Nanobody substitutions against a bacterial ASCH domain-containing protein

A tryptophan on a helix, with acidic and nonpolar neighbours and loops nearby, marks the site studied on this target, a bacterial ASCH domain-containing protein. All structures here are modelled, and their effects on binding are computed rather than measured.

The target sequence is: MKALSIRQPWAWLILRPDLAGSGRAAAIAAGMLKDIENRSWPTKVRGRVLIHASTSMTRAEYEAAQDPLWSVGGPTIELPPFDQLQRGGIVGVATIDECVHPVDRASRWHMDGAFGFHLVDAKPLPFVACKGALNFFDVPPDVAAQLRQMHELGAI

The starting nanobody is: EVKLVESGGGLVQPGGSLRLSCAASGRTISGSHVGWYRQTPGKQRDLVAGIDFFGDTNYGDSVKGRFTISRDNTKNTVYLQMNSLKPEDTAVYYCAALLFEPRIPLLVDYWGQGTQVTVSS

Co-folded model of the target and the binder:
Amino acid sequence: MKALSIRQPWAWLILRPDLAGSGRAAAIAAGMLKDIENRSWPTKVRGRVLIHASTSMTRAEYEAAQDPLWSVGGPTIELPPFDQLQRGGIVGVATIDECVHPVDRASRWHMDGAFGFHLVDAKPLPFVACKGALNFFDVPPDVAAQLRQMHELGAI
Amino acid sequence: EVKLVESGGGLVQPGGSLRLSCAASGRTISGSHVGWYRQTPGKQRDLVAGIDFFGDTNYGDSVKGRFTISRDNTKNTVYLQMNSLKPEDTAVYYCAALLFEPRIPLLVDYWGQGTQVTVSS
């Protein structure tokens, strides 16, 4: 199982564990789920990847992500309190279907000058503590076993 | 180095108009989310108007219909046209842009130093 470390609160904006059912579908249609992971490097990785929430988050990052500028054309997004954002583990799963070149930007979440990993079918998962790594990494076998058991029991 | 410089502030009578400019240097902001914010002493900065890279706009409730944000990418500049000004619009107005920093792959907001707008008879 491959994972990608993403800093909070950006991982929360991808997964939106606060939304379910038709409300989640409406938010996706309105562009309110973050559908681009911005990186300075391209990838050929495609398919289902685990989302790992990085251990560190600064107050500056938290406040930047609360900025109403991100809600241009859509509803205001309210983050969980700083101390309630999960960090240092697996928090969800999403599909990378494309690595978008900087000149082909089409999402409000795709920043100028970045390669954009386009994310679809994002799903929050129960938290599983896990060390992160640079770039894409394979989760430890014990973490993989926990995630497979959750899937088999229908918890995910 | 990215710099945002606001200009066009000043003293104006109620009902008057001003046009603020935010000129960027060091990097283009044509592909960025850009916003105008205002702050009164002792309060947090509030979003007044925002424009995304597609040209979609958003306005604070108290300024809708009176203020217009626009962008001139050939001048690397964002404008705030302020009409029908009220004493409540008195504040320091700041320009901000959300940029990606490739070497430290983070989203970073850059801020100008602000321009004073005073609406008084």
């Amino acid at each position: 199982m491959k994972a990608l470390s993403i800093r909070q609160p950006w991982a929360w904006l991808i997964l939106r564990p606060d939304l379910a059912g038709s409300g989640r579908a409406a938010a996706i249609a309105a562009g309110m789920l973050k559908d681009i992971e911005n990186r300075s490097w391209p990838t050929k990785v495609r398919g289902r990847v685990l989302i790992h929430a990085s251990t560190s988050m600064t107050r500056a990052e938290y406040e930047a992500a609360q900025d109403p500028l991100w809600s241009v054309g859509g509803p205001t997004i309210e983050l969980p309190p700083f101390d309630q954002l999960q960090r240092g583990g697996i928090v969800g799963v999403a599909t990378i279907d494309e690595c978008v070149h900087p000149v082909d930007r089409a999402s409000r979440w795709h920043m100028d000058g970045a390669f954009g990993f386009h994310l679809v079918d994002a799903k929050p998962l129960p938290f599983v503590a896990c060390k992160g790594a640079l770039n894409f990494f394979d989760v430890p076998p014990d973490v993989a076993a926990q995630l497979r058991q959750m899937h088999e029991l229908g918890a995910i | 180095e990215v710099k945002l410089v606001e200009s066009g502030g000043g003293l104006v009578q109620p009902g008057g108009s001003l046009r603020l400019s935010c000129a960027a240097s060091g990097r283009t902001i044509s592909g960025s989310h850009v916003g105008w914010y205002r702050q009164t002493p002792g309060k947090q900065r509030d979003l007044v108007a925002g424009i995304d890279f597609f040209g979609d706009t958003n306005y604070g409730d108290s300024v809708k219909g009176r203020f217009t944000i626009s962008r001139d990418n050939t001048k690397n500049t964002v404008y705030l046209q302020m009409n029908s000004l009220k004493p409540e619009d008195t504040a320091v107005y700041y320009c901000a842009a959300l940029l990606f920093e490739p070497r430290i792959p983070l989203l970073v907001d850059y801020w100008g130093q602000g321009t004073q707008v005073t609406v008084s008879s």

Numbering runs sequentially along each chain, not by an antibody scheme. Each design is made from, and compared with, the baseline, meaning the best design so far.

What happens with G to D at framework position 35 and G to R at position 50 in CDR2? The design is predicted to bind far more weakly, and both substitutions are dropped. Both glycines graze target L69, and G50 also grazes target V72. The variant has no reliable pose, but large, charged side chains probably fit poorly against this nonpolar patch.

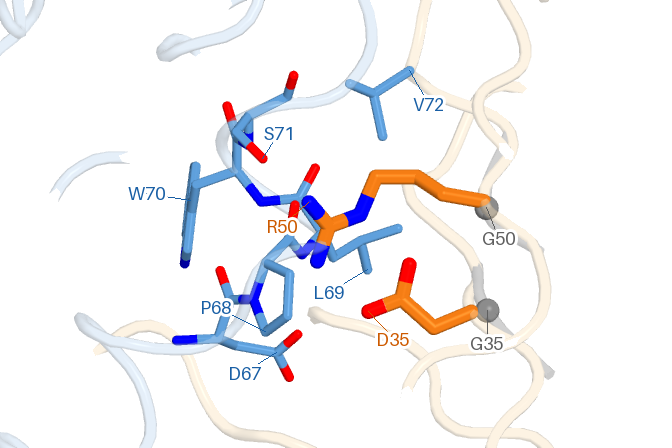
G to D at 35 and G to R at 50 are overlaid on the baseline pose near target L69 and V72, with old side chains gray, new ones orange and target residues blue. Dashes in these pictures mark polar contacts in a single prediction; some don't hold up in repeat predictions, and the text doesn't count them.

How does CDR2 take F to D at position 54 with N to E at position 58? Predicted binding is much weaker, so the baseline stands. Binder F54 lies against target A106, S107 and R108, and binder N58 against target V72. The variant cannot be placed with confidence. Lost aromatic packing or a charge beside valine could be responsible.

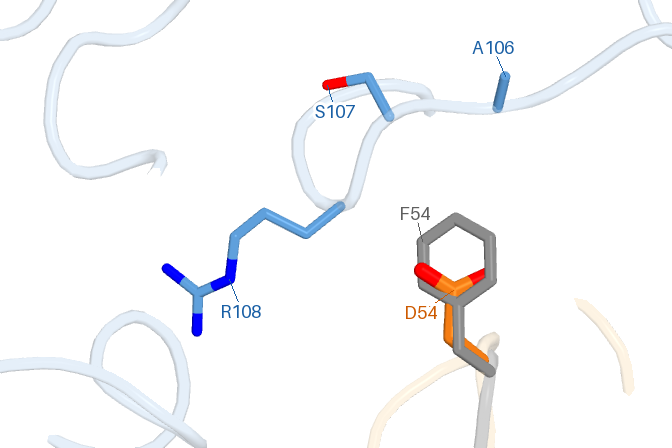
F to D at 54 is overlaid on the baseline pose beside target A106, S107 and R108.

What about D to K at position 52 in CDR2? This design is predicted to bind more weakly and is set aside. The aspartate rests against target V72, while the lysine variant gives no dependable pose. Either the extra length or the reversed charge may be the cause.

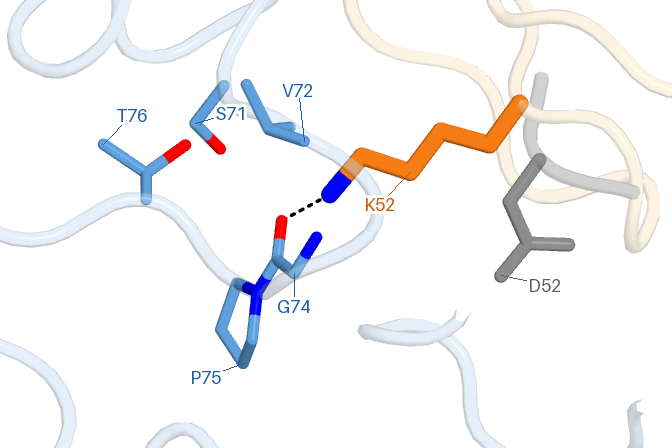
D to K at 52 is shown with target S71, V72 and P75.

What follows from R to S at position 27 in CDR1 with G to D at position 50? Far weaker binding is predicted, and neither is kept. In the baseline, binder R27 hydrogen-bonds to the backbone of target D112, and binder G50 skims target L69 and V72. The new pose is uncertain. A charge at position 50 is again a suspect, though it is not tested alone.

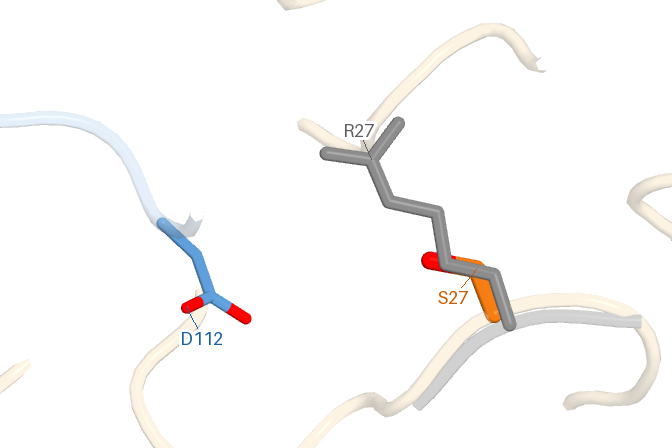
R to S at 27 is overlaid on the baseline pose next to target D112.

How does P to D at position 105 in CDR3 fare? It is predicted to bind far more tightly and becomes the baseline. The proline has no consistent contact, whereas the aspartate lies against target R39 and hydrogen-bonds to the backbone and side chain of target S40. A carboxylate accepts hydrogen bonds well, which likely explains the gain. It comes even though binder R27 loses its bond to target D112.

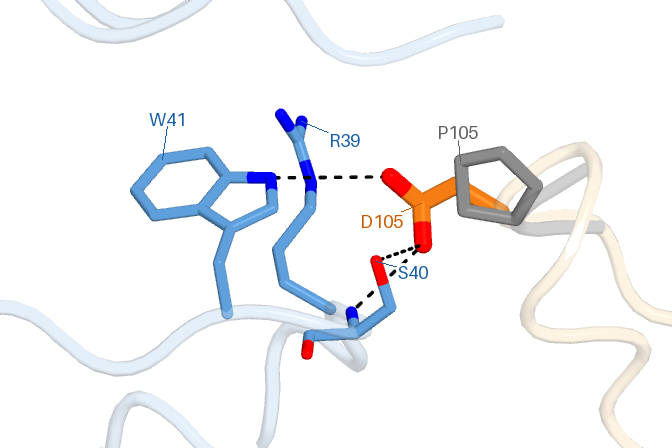
P to D at 105 appears with target R39, S40 and W41.

What does D to L at position 105 do? The design is predicted to bind much more weakly, so the aspartate stays. Leucine still meets target R39 but loses the hydrogen bonds to target S40, and binder F100 stops packing against both of those residues. Since leucine is broadly similar in shape, the aspartate's polar end seems to be what counts.

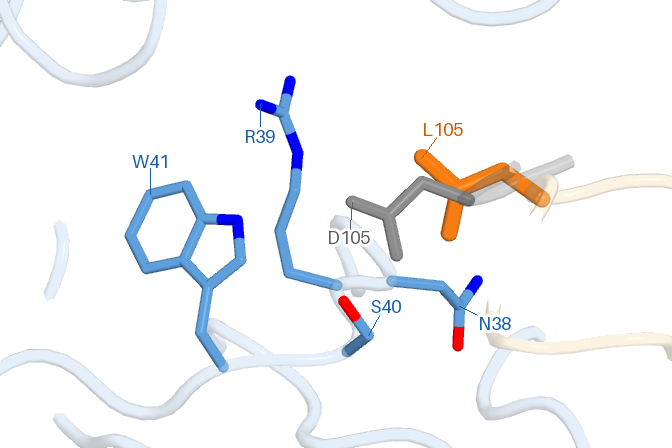
D to L at 105 is drawn with target N38, R39, S40 and W41.

What is the effect of G to V at position 50? Predicted binding is about the same, and glycine is retained. Where glycine only brushes target V72, valine sits against both V72 and L69. The position apparently has room for a small nonpolar group, although the added contact brings no evident benefit.

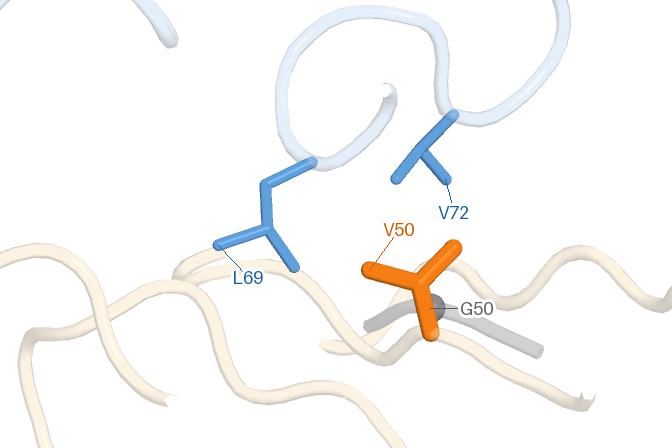
G to V at 50 is shown beside target L69 and V72.

What comes of H to P at position 33 in CDR1 with D to R at position 109 in CDR3? The pair is predicted to bind more tightly, and both enter the baseline. Proline keeps the histidine's contact with target L69 but gives up its packing and backbone hydrogen bond with target R108. The old aspartate touches target A64 and sits near the like charge of target D67. Arginine instead lies along target E63 and forms salt bridges with E63 and D67. Turning repulsion into attraction is a plausible reason, but neither substitution is isolated.

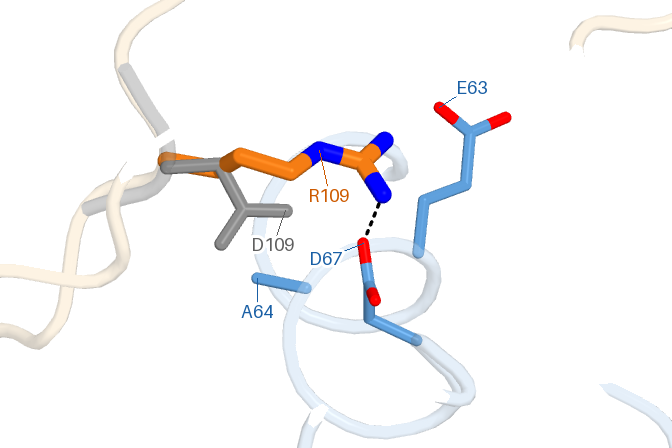
D to R at 109 is shown with target E63, A64 and D67.

How does CDR3 respond to F to I at position 100? Weaker binding is predicted, so phenylalanine remains. Its ring spans target N38, R39, S40, M111 and A114, of which isoleucine reaches only M111. Binder D105 gains packing against target S40, but this apparently cannot make up for a broad, flat ring.

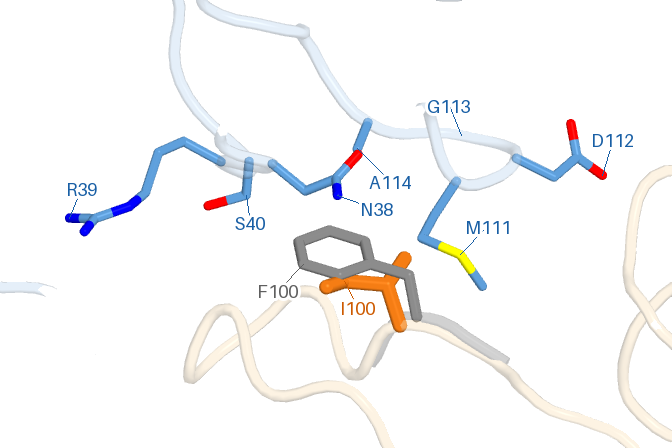
F to I at 100 is drawn among target N38, R39, S40, M111 and A114.

What if G to N at position 31 in CDR1 accompanies F to L at position 54? The design is predicted to bind about as tightly as the baseline, and neither is adopted. Asparagine keeps the glycine's backbone hydrogen bond to target R105 and adds contact with target D112. Leucine only skims target A106 and R108, on the loop the ring had covered, while binder F53 gains packing against target A106 and S107. These gains and losses may cancel.

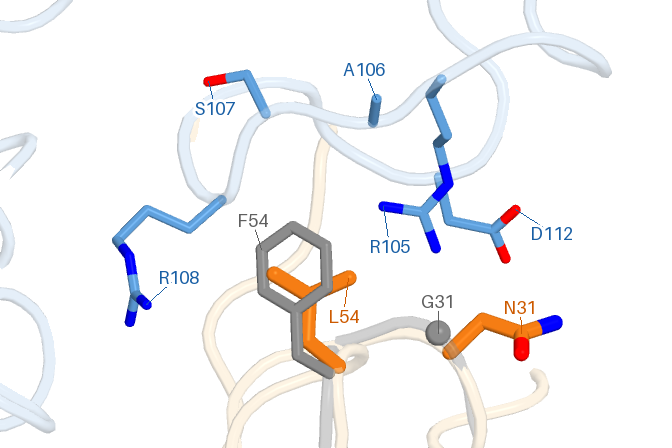
G to N at 31 and F to L at 54 appear with target R105, A106, S107, R108 and D112.

What results from G to E at position 31 with G to V at position 50? This combination is predicted to bind more weakly and is discarded. Glutamate keeps the backbone bond to target R105, adds a salt bridge to it and touches target D112. Valine again meets target L69 and V72. Elsewhere, binder Y37 loses its packing against target D67, and binder L98 trades target L69 for M111. Since valine alone is neutral on an earlier baseline, the cost may come from glutamate or from the combination disturbing nearby packing.

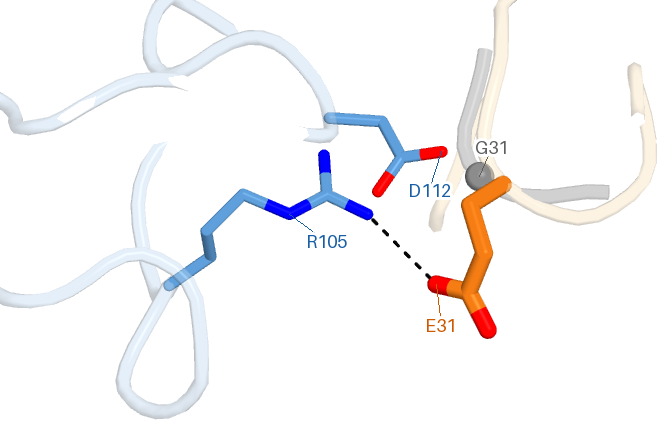
G to E at 31 is shown with target R105 and D112.

Where does G to D at position 31 lead on its own? Predicted binding hardly moves, and glycine stays. The backbone bond to target R105 persists, and the aspartate touches target D112, bringing like charges together. The extra contact may offset that repulsion.

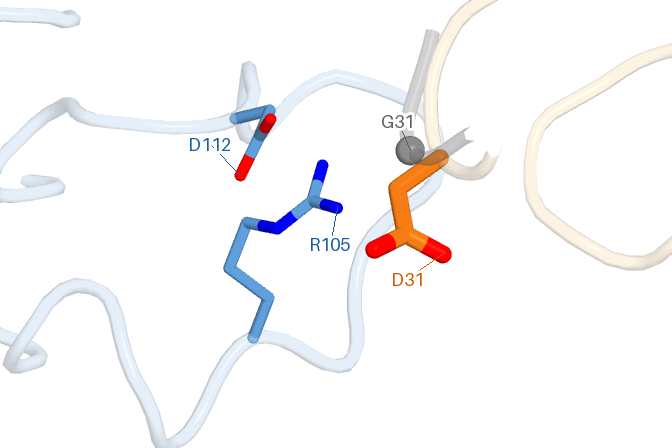
G to D at 31 is drawn near target R105 and D112.

How does L to I at position 107 in CDR3 compare? It is predicted to bind more tightly and is carried forward. Both isomers nestle against target W10, W70 and M111, so their own contacts do not explain the difference. Binder L98 gains contact with target A64, suggesting that the altered branching may help the loop settle.

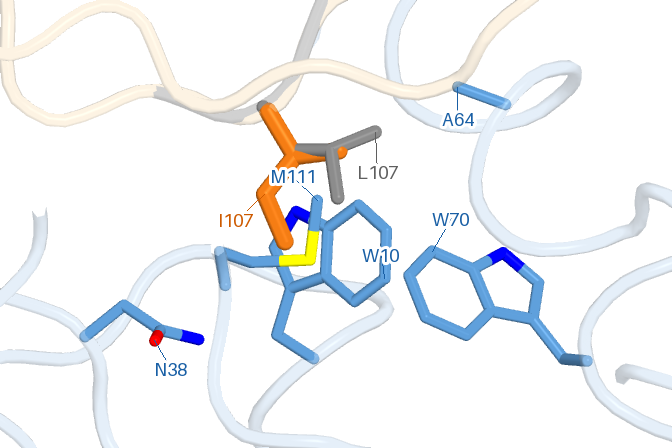
L to I at 107 appears among target W10, N38, A64, W70 and M111.

What happens with F to S at position 53 in CDR2? The prediction is for similar binding, and the baseline is unchanged. The ring rests against target R105, which serine scarcely reaches, and binder L47 also loses contact with target L69. Neither contact seems to contribute much.

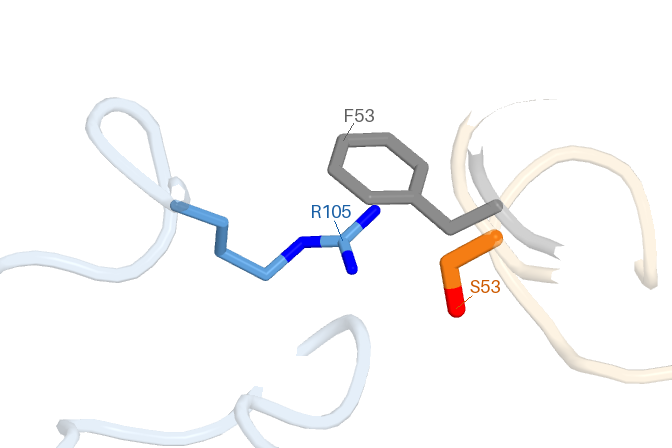
F to S at 53 is shown beside target R105.

What about I to V at position 51 in CDR2? The design is predicted to bind about equally well, so isoleucine is kept. Either side chain only grazes target L69, which probably explains the indifference. Binder L47 again loses its packing against that leucine with no clear cost.

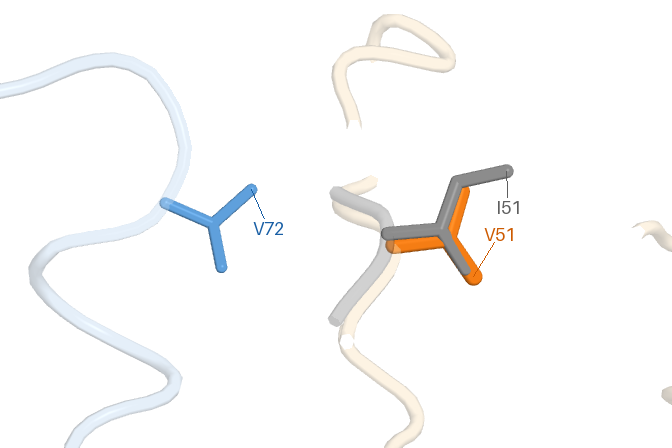
I to V at 51 is drawn with target V72.

How does P to D at position 102 in CDR3 fare? Predicted binding is essentially unchanged, and proline remains. The proline's backbone hydrogen-bonds to target S40, whereas the aspartate makes only glancing contact there. That bond may be dispensable while binder D105 holds the same serine.

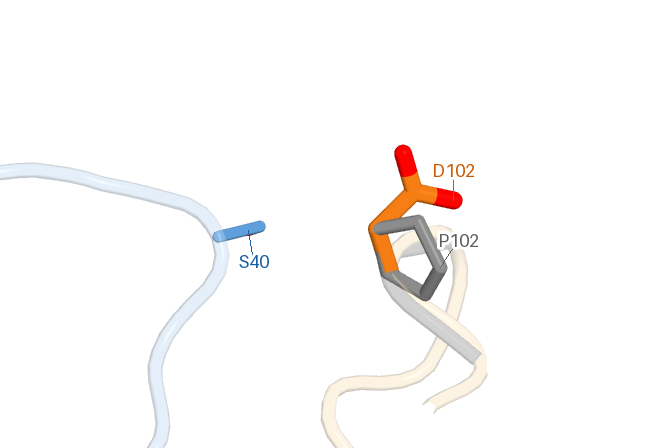
P to D at 102 is shown next to target S40.

The best design overall carries H to P at position 33, P to D at position 105, L to I at position 107 and D to R at position 109. It is predicted to bind far more tightly than the start, and its interface is modelled with confidence.

Its sequence is: EVKLVESGGGLVQPGGSLRLSCAASGRTISGSPVGWYRQTPGKQRDLVAGIDFFGDTNYGDSVKGRFTISRDNTKNTVYLQMNSLKPEDTAVYYCAALLFEPRIDLIVRYWGQGTQVTVSS

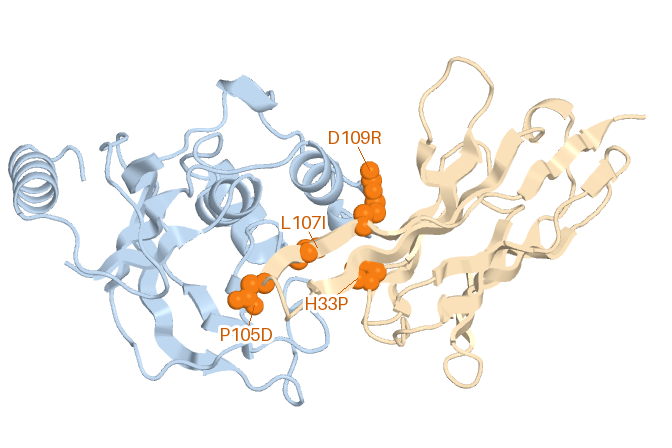
The whole final complex is shown with the target pale blue, the binder pale orange and the side chains that differ from the start as orange spheres.

Against this target, the predictions favor a binder anchored through CDR3. Position 105 shows the clearest preference, for an aspartate that hydrogen-bonds to target S40 and, in the final model, W41. Position 100 favors an aromatic ring reaching from target N38, R39 and S40 to M111 and A114. At position 107, isoleucine is preferred to leucine against target W10, W70 and M111. Arginine at 109 complements target E63 and D67, though its benefit is seen only together with proline at 33.

The predictions are more tolerant at binder positions 51, 53 and 102, and show no gain from the side chains tried at 31 or 50. They disfavor leucine at 105, isoleucine at 100 and lysine at 52. They also argue against new charges at 35, 50, 54 and 58, most of which face the nonpolar target residues L69 and V72, although that evidence comes entirely from paired substitutions.